Biochemist: The starting design is an antibody Fv against a DUF2158 domain-containing protein from Pseudomonadota.

The target, possibly one domain of that protein: MSNDSLFSVGDIVTLKSGGPAMTVMEVNTEPNIDIDGDIEIDANGRTVYVPNGNYTCQWFAGKKLESGVFPKESLLAVENNK

The starting design: VH: QVQLQESGPGLVKPSETLSLTCTVSGFSSSSYSVHWVRQAPGKGLEWLGVINKKGITSYNTPFTSRLTISVDTSKNQFSLKLSSVTAADTAVYYCARMGDTAFAHWGQGTLVTVSS VL: EIVLTQSPDFQSVTPKEKVTITCRASQSVGSWLHWYQQKPDQSPKLLIKHASTLESGIPSRFSGSGSGTDFTLTINSLEAEDAATYYCQQVWSPPLTFGQGTKLEIK

Here is the predicted structure of the unmutated complex.
Amino acid sequence: MSNDSLFSVGDIVTLKSGGPAMTVMEVNTEPNIDIDGDIEIDANGRTVYVPNGNYTCQWFAGKKLESGVFPKESLLAVENNK
Amino acid sequence: QVQLQESGPGLVKPSETLSLTCTVSGFSSSSYSVHWVRQAPGKGLEWLGVINKKGITSYNTPFTSRLTISVDTSKNQFSLKLSSVTAADTAVYYCARMGDTAFAHWGQGTLVTVSS
Amino acid sequence: EIVLTQSPDFQSVTPKEKVTITCRASQSVGSWLHWYQQKPDQSPKLLIKHASTLESGIPSRFSGSGSGTDFTLTINSLEAEDAATYYCQQVWSPPLTFGQGTKLEIK
């Protein structure tokens, strides 16, 4: 299975349980760990990060801007049919 | 049974190069990363650097100009060299194997004293 | 560089008491934080992985919690053999860093 992210920054999503449309603001990441438990390091000695399945999203509750972190399993894509 | 064992001179003169060996058994030096950590007497733990199974190194910032970590896979040995040492480099030096991102396996440590 | 600040630096404790040690990271490390115990003249010993996972063979009186920047190691009923220095470690990014340590002694 690819470890590419399911959503991207700027995508519009909702919770599967309902509620307002939300904008994905960040694809959350974590260190890439190989099967032996080593942290992957690039050629410059820096940690390689991969999507961790969570997203930071923003939405409006009335006029108030709210933010939260959501697992991909709780989110549905919203198509923008303008 | 994973084992790591540090060895090297216990005394090094200032301005010279501290040179240590970590001999490993119970795992292949080509399959796991090995890290070096030191502890000055009465002080906390300080990470020095790593060599991963691909031979790529990453060093703690204060040591980038003085530290070399290497591996000889034919001997299952990792090496640490720290050049231009001073009394501030007096410490117990550990090698440790990373697994599941943590250090569950450490060598016993070897004290290196830098003294004129 | 991610700085880990432990609190307290030192605590003298009575057996059977609950002990709480905190570790604060200067930036988020997610759950990529480990706890070690070190007794005098010994190598560090892994206690807790990934903030809250107890390492095999470690007594259940040890537990860990937290994520992001604030982490806690708890010893629910202190035993005499728990007198040691405790370190948190982040593995989110190089350089890997340890907290300054918390020394527990028995009263």

How does the antibody sit?

Structural biologist: The structures and binding effects here all come from computation, not measurement. Numbering is sequential along each chain; HC and LC mark the antibody's heavy and light chains, and unmarked numbered residues are the target's.

The HC covers an acidic target loop. HC Lys53 forms salt bridges with Asp34 and Asp36, HC Ser33 hydrogen-bonds to Asp38, and HC Thr101 rests against Ile33 and Ile39. Nearby, LC Trp32 and LC Trp92 lie against Glu30 and Pro31.

Biochemist: The first mutant combines HC G99T and LC S93D. The glycine grazes Asp36 and Gly37, the serine Thr47 and Tyr49. Does predicted affinity go up or down?

Structural biologist: Up, and this becomes the working design. LC Asp93 forms a salt bridge with Arg46 and hydrogen bonds with Thr47 and Tyr49, while HC Thr99 only brushes Gly37. The aspartate makes the visible gains, but neither replacement is tested alone.

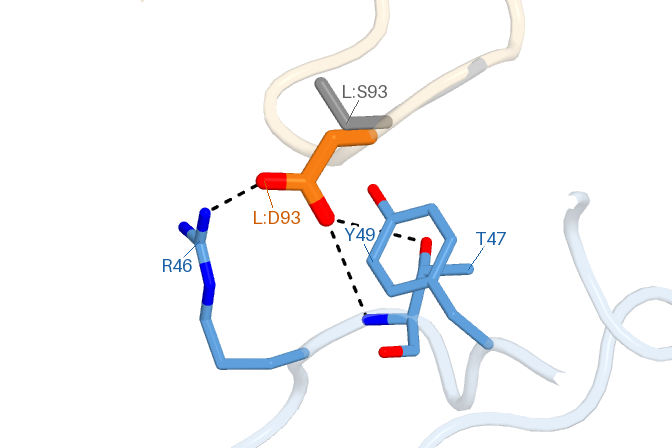
LC S93D beside target Arg46, Thr47 and Tyr49, with the old side chain gray, the new one orange and target residues blue. Only one of the repeated predictions is pictured each time, with dashes for its possible hydrogen bonds; the text goes by what most predictions agree on, which may be fewer bonds.

Biochemist: HC T99D replaces that threonine at the edge of Gly37. Is modelled binding weaker or stronger?

Structural biologist: Weaker, so threonine stays. The aspartate hardly engages Asp36 or Gly37, and HC Tyr32 loses its packing against Asp36. An extra negative charge is probably unwelcome beside this acidic loop.

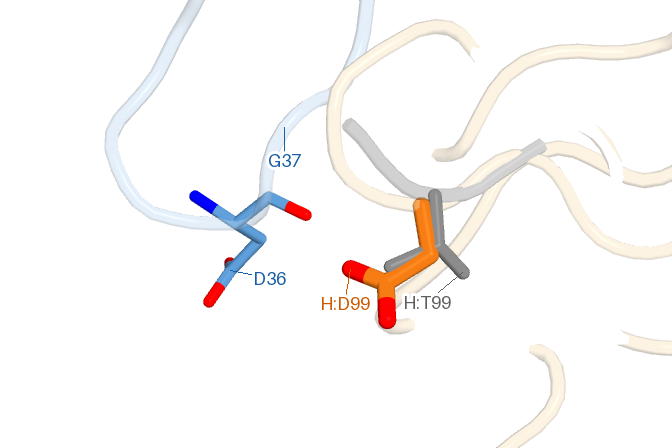
HC T99D near target Asp36 and Gly37.

Biochemist: HC Ser58 sits against Gly45 and hydrogen-bonds to its backbone. Is predicted affinity lower or higher after HC S58T?

Structural biologist: Lower. Threonine keeps the bond but loses the close fit, and HC Asn52 and HC Ile56 come away from Ile41. The added methyl may be awkward so near the target's backbone.

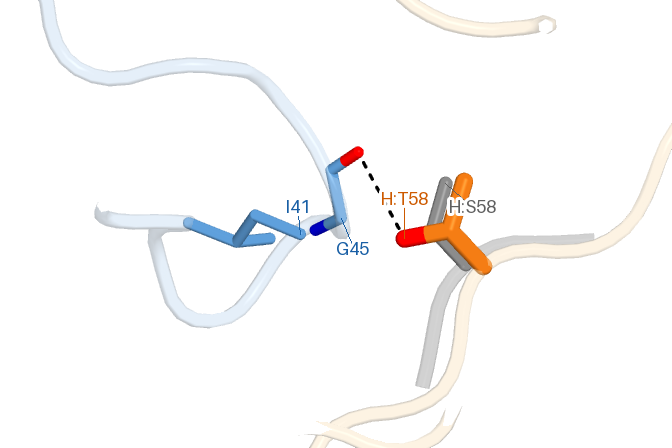
HC S58T with target Ile41 and Gly45.

Biochemist: HC S58G removes that serine's side chain, and HC S31D joins it, changing a serine that skims Asp36 and Asp38. Is the pair a predicted improvement?

Structural biologist: No, a step backward, though the placement of this mutant is too uncertain to read contacts from. Charge repulsion and the missing hydroxyl are only possibilities.

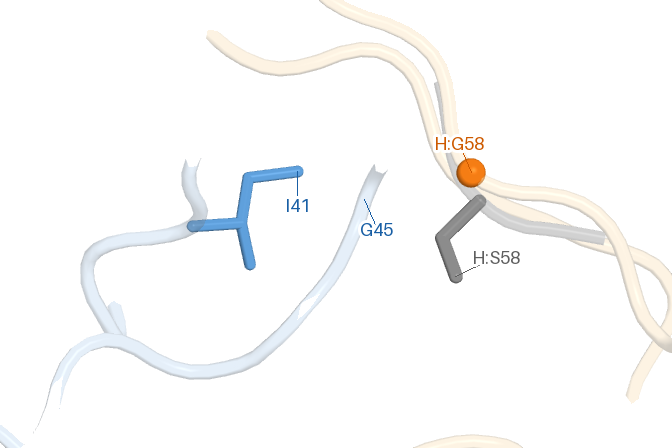
HC S58G with target Ile41 and Gly45.

Biochemist: LC Val29 has no consistent contact with the target. Would you expect LC V29I to push affinity up or down?

Structural biologist: Up, in the prediction, so it joins the working design. Isoleucine makes no lasting contact either. LC Pro94 now meets Arg46, while LC Asp93 loses its bond to Tyr49. The larger side chain might adjust the neighbouring loops, but the contacts don't explain the gain.

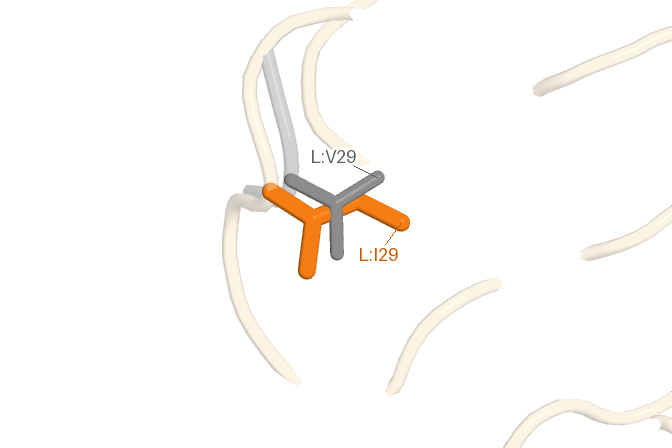
LC V29I, with no target residue close enough to show.

Biochemist: LC Trp92 lies against Glu30, Pro31 and Tyr49, with hydrogen bonds to Thr47 and Tyr49. Weaker or stronger with LC W92F?

Structural biologist: Weaker, as modelled. Phenylalanine retains only the Pro31 packing and a backbone bond to Tyr49, and LC Asp93 loses its salt bridge. The smaller ring seems unable to span the patch.

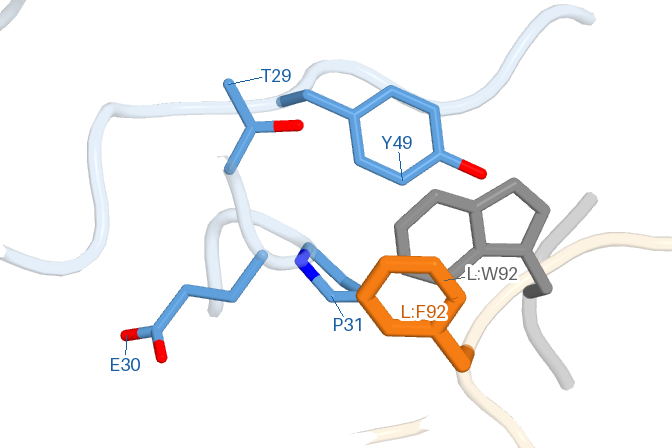
LC W92F with target Thr29, Glu30, Pro31 and Tyr49.

Biochemist: Suppose that tryptophan takes LC W92V, while HC K53N replaces the lysine now pairing with Asp34, Asp36 and Asp38. Is computed affinity lower or higher?

Structural biologist: Lower. Asparagine offers just a hydrogen bond to Asp36. Valine keeps the backbone bonds and Tyr49 packing but gives up Glu30 and Pro31. Lost charge pairing, lost ring surface or both could be responsible.

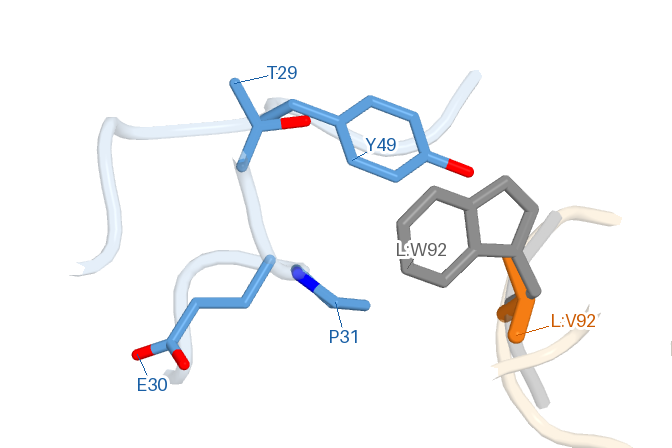
LC W92V with target Thr29, Glu30, Pro31 and Tyr49.

Biochemist: HC Ser33 hydrogen-bonds to Asp38, and LC Pro94 leans on Arg46. Is HC S33A with LC P94Q predicted to improve on the working design?

Structural biologist: Yes, an improvement, and both are carried forward. LC Gln94 reaches Ile41 and makes a backbone bond to Thr47, perhaps helped by the amide hydrogen that proline lacks. HC Ala33 rests on Asp38 and bonds through its backbone to Asp36, while HC His35 takes up hydrogen bonding to Asp38. Either replacement could contribute.

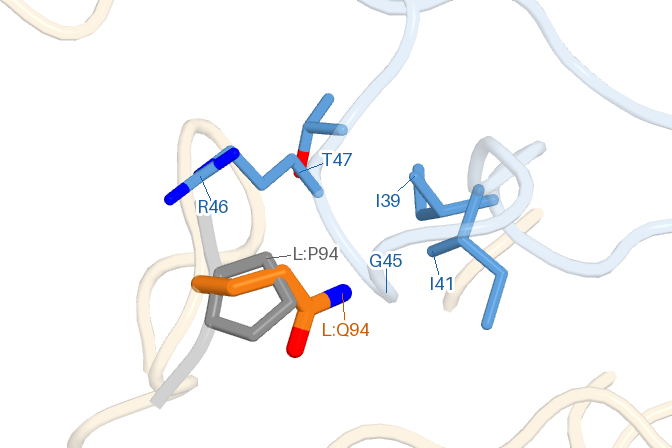
LC P94Q among target Ile41, Arg46 and Thr47.

Biochemist: Now take LC W92F with LC Q94G, changing the tryptophan on Glu30, Pro31 and Tyr49 and the glutamine on Ile41 and Thr47. Does predicted affinity move up or down?

Structural biologist: Down, by a long way. Both positions still make backbone bonds, but phenylalanine misses Glu30 and glycine cannot reach Ile41. LC W92F alone costs less in an earlier design, which suggests that glycine adds damage, possibly by loosening the loop.

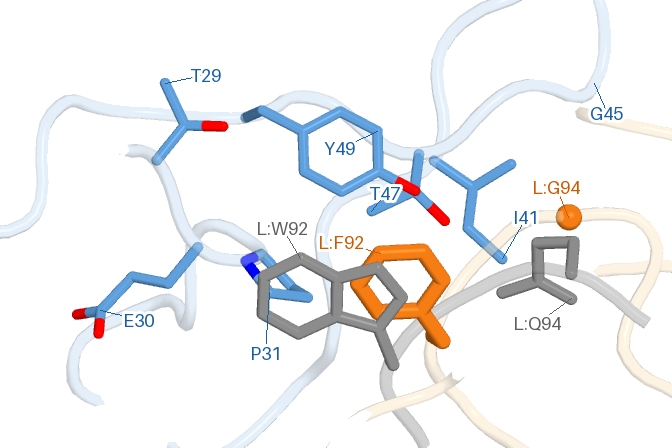
LC W92F and LC Q94G with target Glu30, Pro31, Ile41, Thr47 and Tyr49.

Biochemist: HC Thr101 touches Ile33 and Ile39 and bonds backbone to backbone with Gly37. Is binding expected to be weaker or stronger with HC T101L?

Structural biologist: Weaker. Leucine keeps those contacts and adds Asp38, but HC Ala33 loses its bond to Asp36, and HC Lys53 switches from Asp34 to Asp36. A bulkier nonpolar group may disturb the seating of the acidic loop.

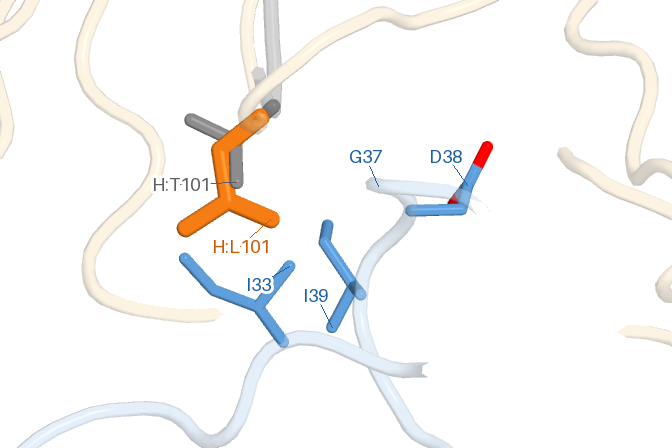
HC T101L with target Ile33, Gly37, Asp38 and Ile39.

Biochemist: HC S58N and LC W92Q replace the serine on Gly45 and the tryptophan across Glu30, Pro31 and Tyr49. Lower or higher predicted affinity?

Structural biologist: Lower. Asparagine preserves the serine's contacts, whereas glutamine packs only against Pro31, keeping the backbone bond to Tyr49. That fits a need for the broad indole ring, although the asparagine may also carry a cost.

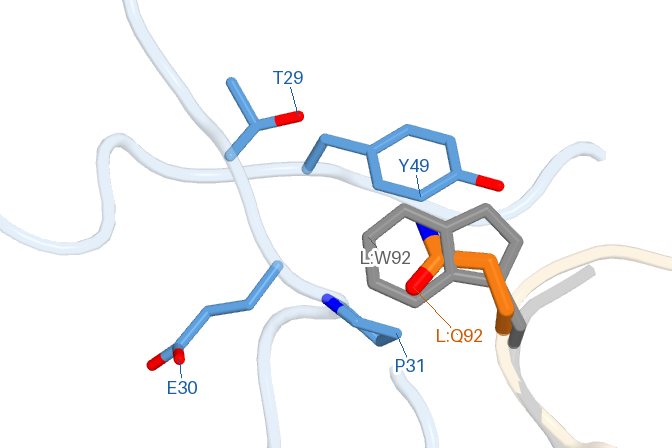
LC W92Q with target Thr29, Glu30, Pro31 and Tyr49.

Biochemist: HC Ile56 covers Ile41, Asp42 and Ala43, next to HC Ser58 on Gly45. Is HC I56V with HC S58G a computed improvement?

Structural biologist: No, a step backward. Valine no longer reaches Asp42, and glycine scarcely meets Gly45. Trimming both side chains probably loosens the fit along this stretch.

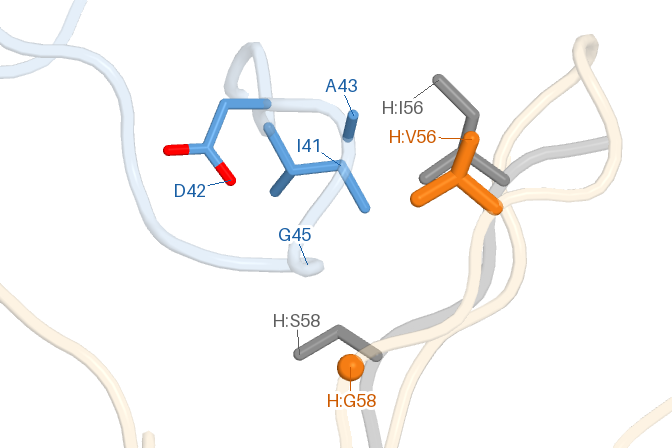
HC I56V and HC S58G with target Ile41, Asp42, Ala43 and Gly45.

Biochemist: LC Trp32 spreads over Glu30, Pro31, Ile33 and Ile39. Does LC W32R push modelled affinity up or down?

Structural biologist: Down. Arginine gains a salt bridge to Glu30 and a hydrogen bond to the Pro31 backbone, but packs only against Ile33. Those polar bonds apparently cannot repay the loss of a ring covering a largely nonpolar patch.

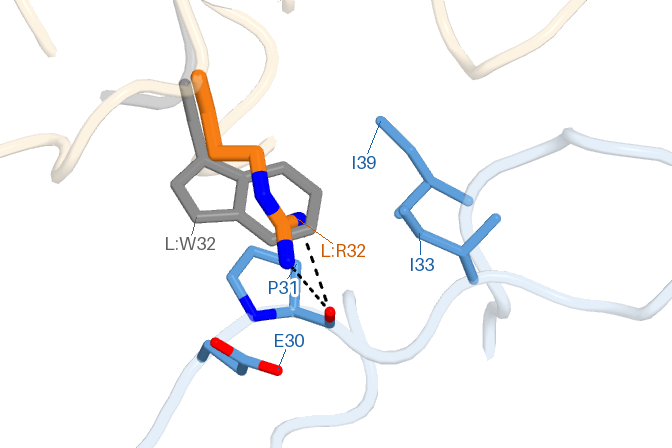
LC W32R with target Glu30, Pro31, Ile33 and Ile39.

Biochemist: HC Ser31 just brushes Asp36, while LC Gln94 engages Ile41 and Thr47. Weaker or stronger with HC S31K and LC Q94P?

Structural biologist: Much weaker, by prediction. The lysine also just brushes Asp36. Proline touches Thr47 but loses the backbone bond and Ile41, and HC His35 lets go of Asp38. I suspect the proline, though this pair alone cannot establish that.

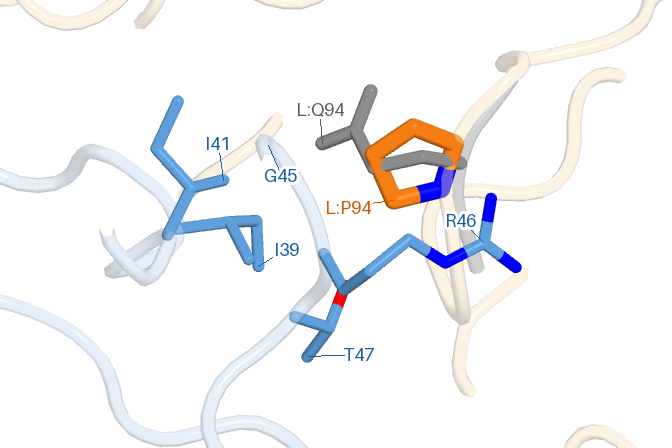
LC Q94P among target Ile41, Arg46 and Thr47.

Biochemist: LC Val91 rests on Ile39. Is expected affinity lower or higher after LC V91Y?

Structural biologist: Lower. Tyrosine touches the same residue and finds no new partner, while LC Trp32 loses Ile39. The ring may crowd a space that valine already fills.

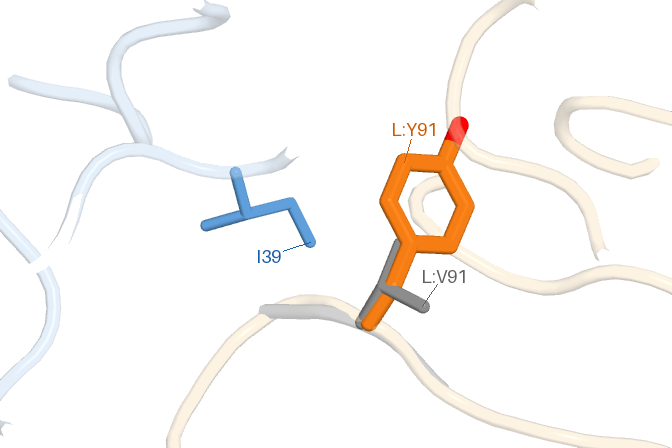
LC V91Y beside target Ile39.

Biochemist: HC Ser29 makes no persistent target contact. Is HC S29A predicted to be an improvement?

Structural biologist: No, roughly equal, so serine stays. Alanine doesn't engage the target either, and the hydroxyl seems to matter little.

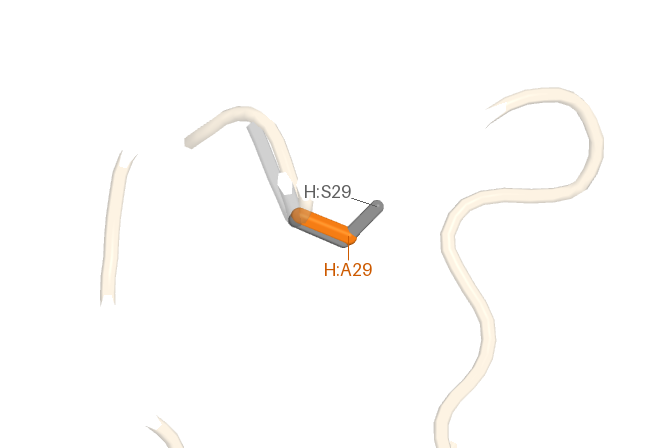
HC S29A, with no target residue near enough to draw.

Biochemist: And HC S29A together with HC S31K, one serine off the interface and the other skimming Asp36: is computed affinity up or down?

Structural biologist: Neither direction, it seems, and neither is kept. Alanine stays clear, and lysine forms no salt bridge despite the nearby acid. Its being tolerated here points to LC Q94P as the likely cause of the earlier large loss.

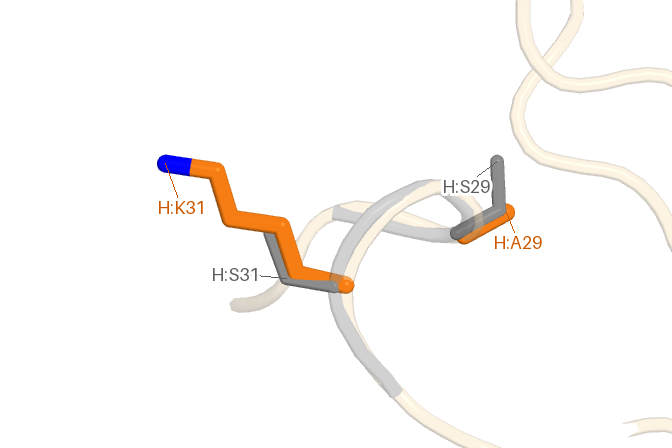
HC S29A and HC S31K, with no target residue near enough to draw.

Biochemist: Which design comes out best overall?

Structural biologist: The one carrying HC S33A, HC G99T, LC V29I, LC S93D and LC P94Q. It is predicted to bind far better than the start, with a confidently modelled interface.

Its sequence: VH: QVQLQESGPGLVKPSETLSLTCTVSGFSSSSYAVHWVRQAPGKGLEWLGVINKKGITSYNTPFTSRLTISVDTSKNQFSLKLSSVTAADTAVYYCARMTDTAFAHWGQGTLVTVSS VL: EIVLTQSPDFQSVTPKEKVTITCRASQSIGSWLHWYQQKPDQSPKLLIKHASTLESGIPSRFSGSGSGTDFTLTINSLEAEDAATYYCQQVWDQPLTFGQGTKLEIK

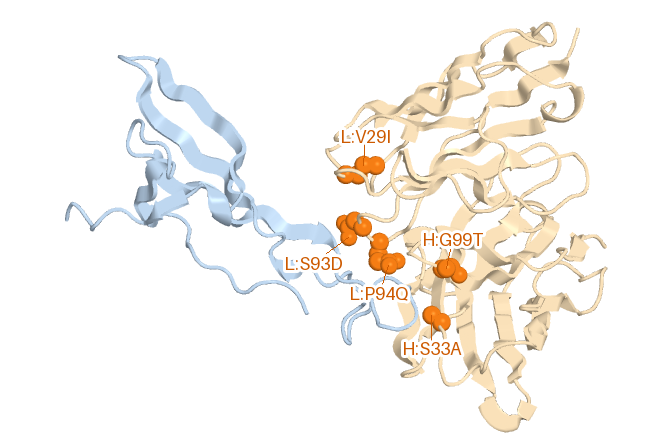
The final complex, with the target pale blue, the binder pale orange and side chains that differ from the start as orange spheres.

Biochemist: So what does this target want from a binder?

Structural biologist: The predictions favor broad aromatic cover of Glu30 and Pro31, with LC Trp32 extending to Ile33 and Ile39, and LC Trp92 to Tyr49. Alongside, they favor LC Gln94 for reaching Ile41 while its backbone bonds to Thr47, with polar LC Asp93 facing Tyr49. At the acidic loop, the preferred design offers positive HC Lys53 and small HC Ala33 beside hydrogen-bonding HC His35. Elsewhere, size seems to matter: HC Ile56 along Ile41 to Ala43, compact HC Ser58 on Gly45, and modest HC Thr101 and LC Val91 on Ile39. Several of these preferences rest only on contacts or paired replacements.

They argue against replacing either tryptophan, even for a salt bridge, against glycine or proline at LC 94, against aspartate at HC 99, and against extra bulk at HC 58, HC 101 or LC 91.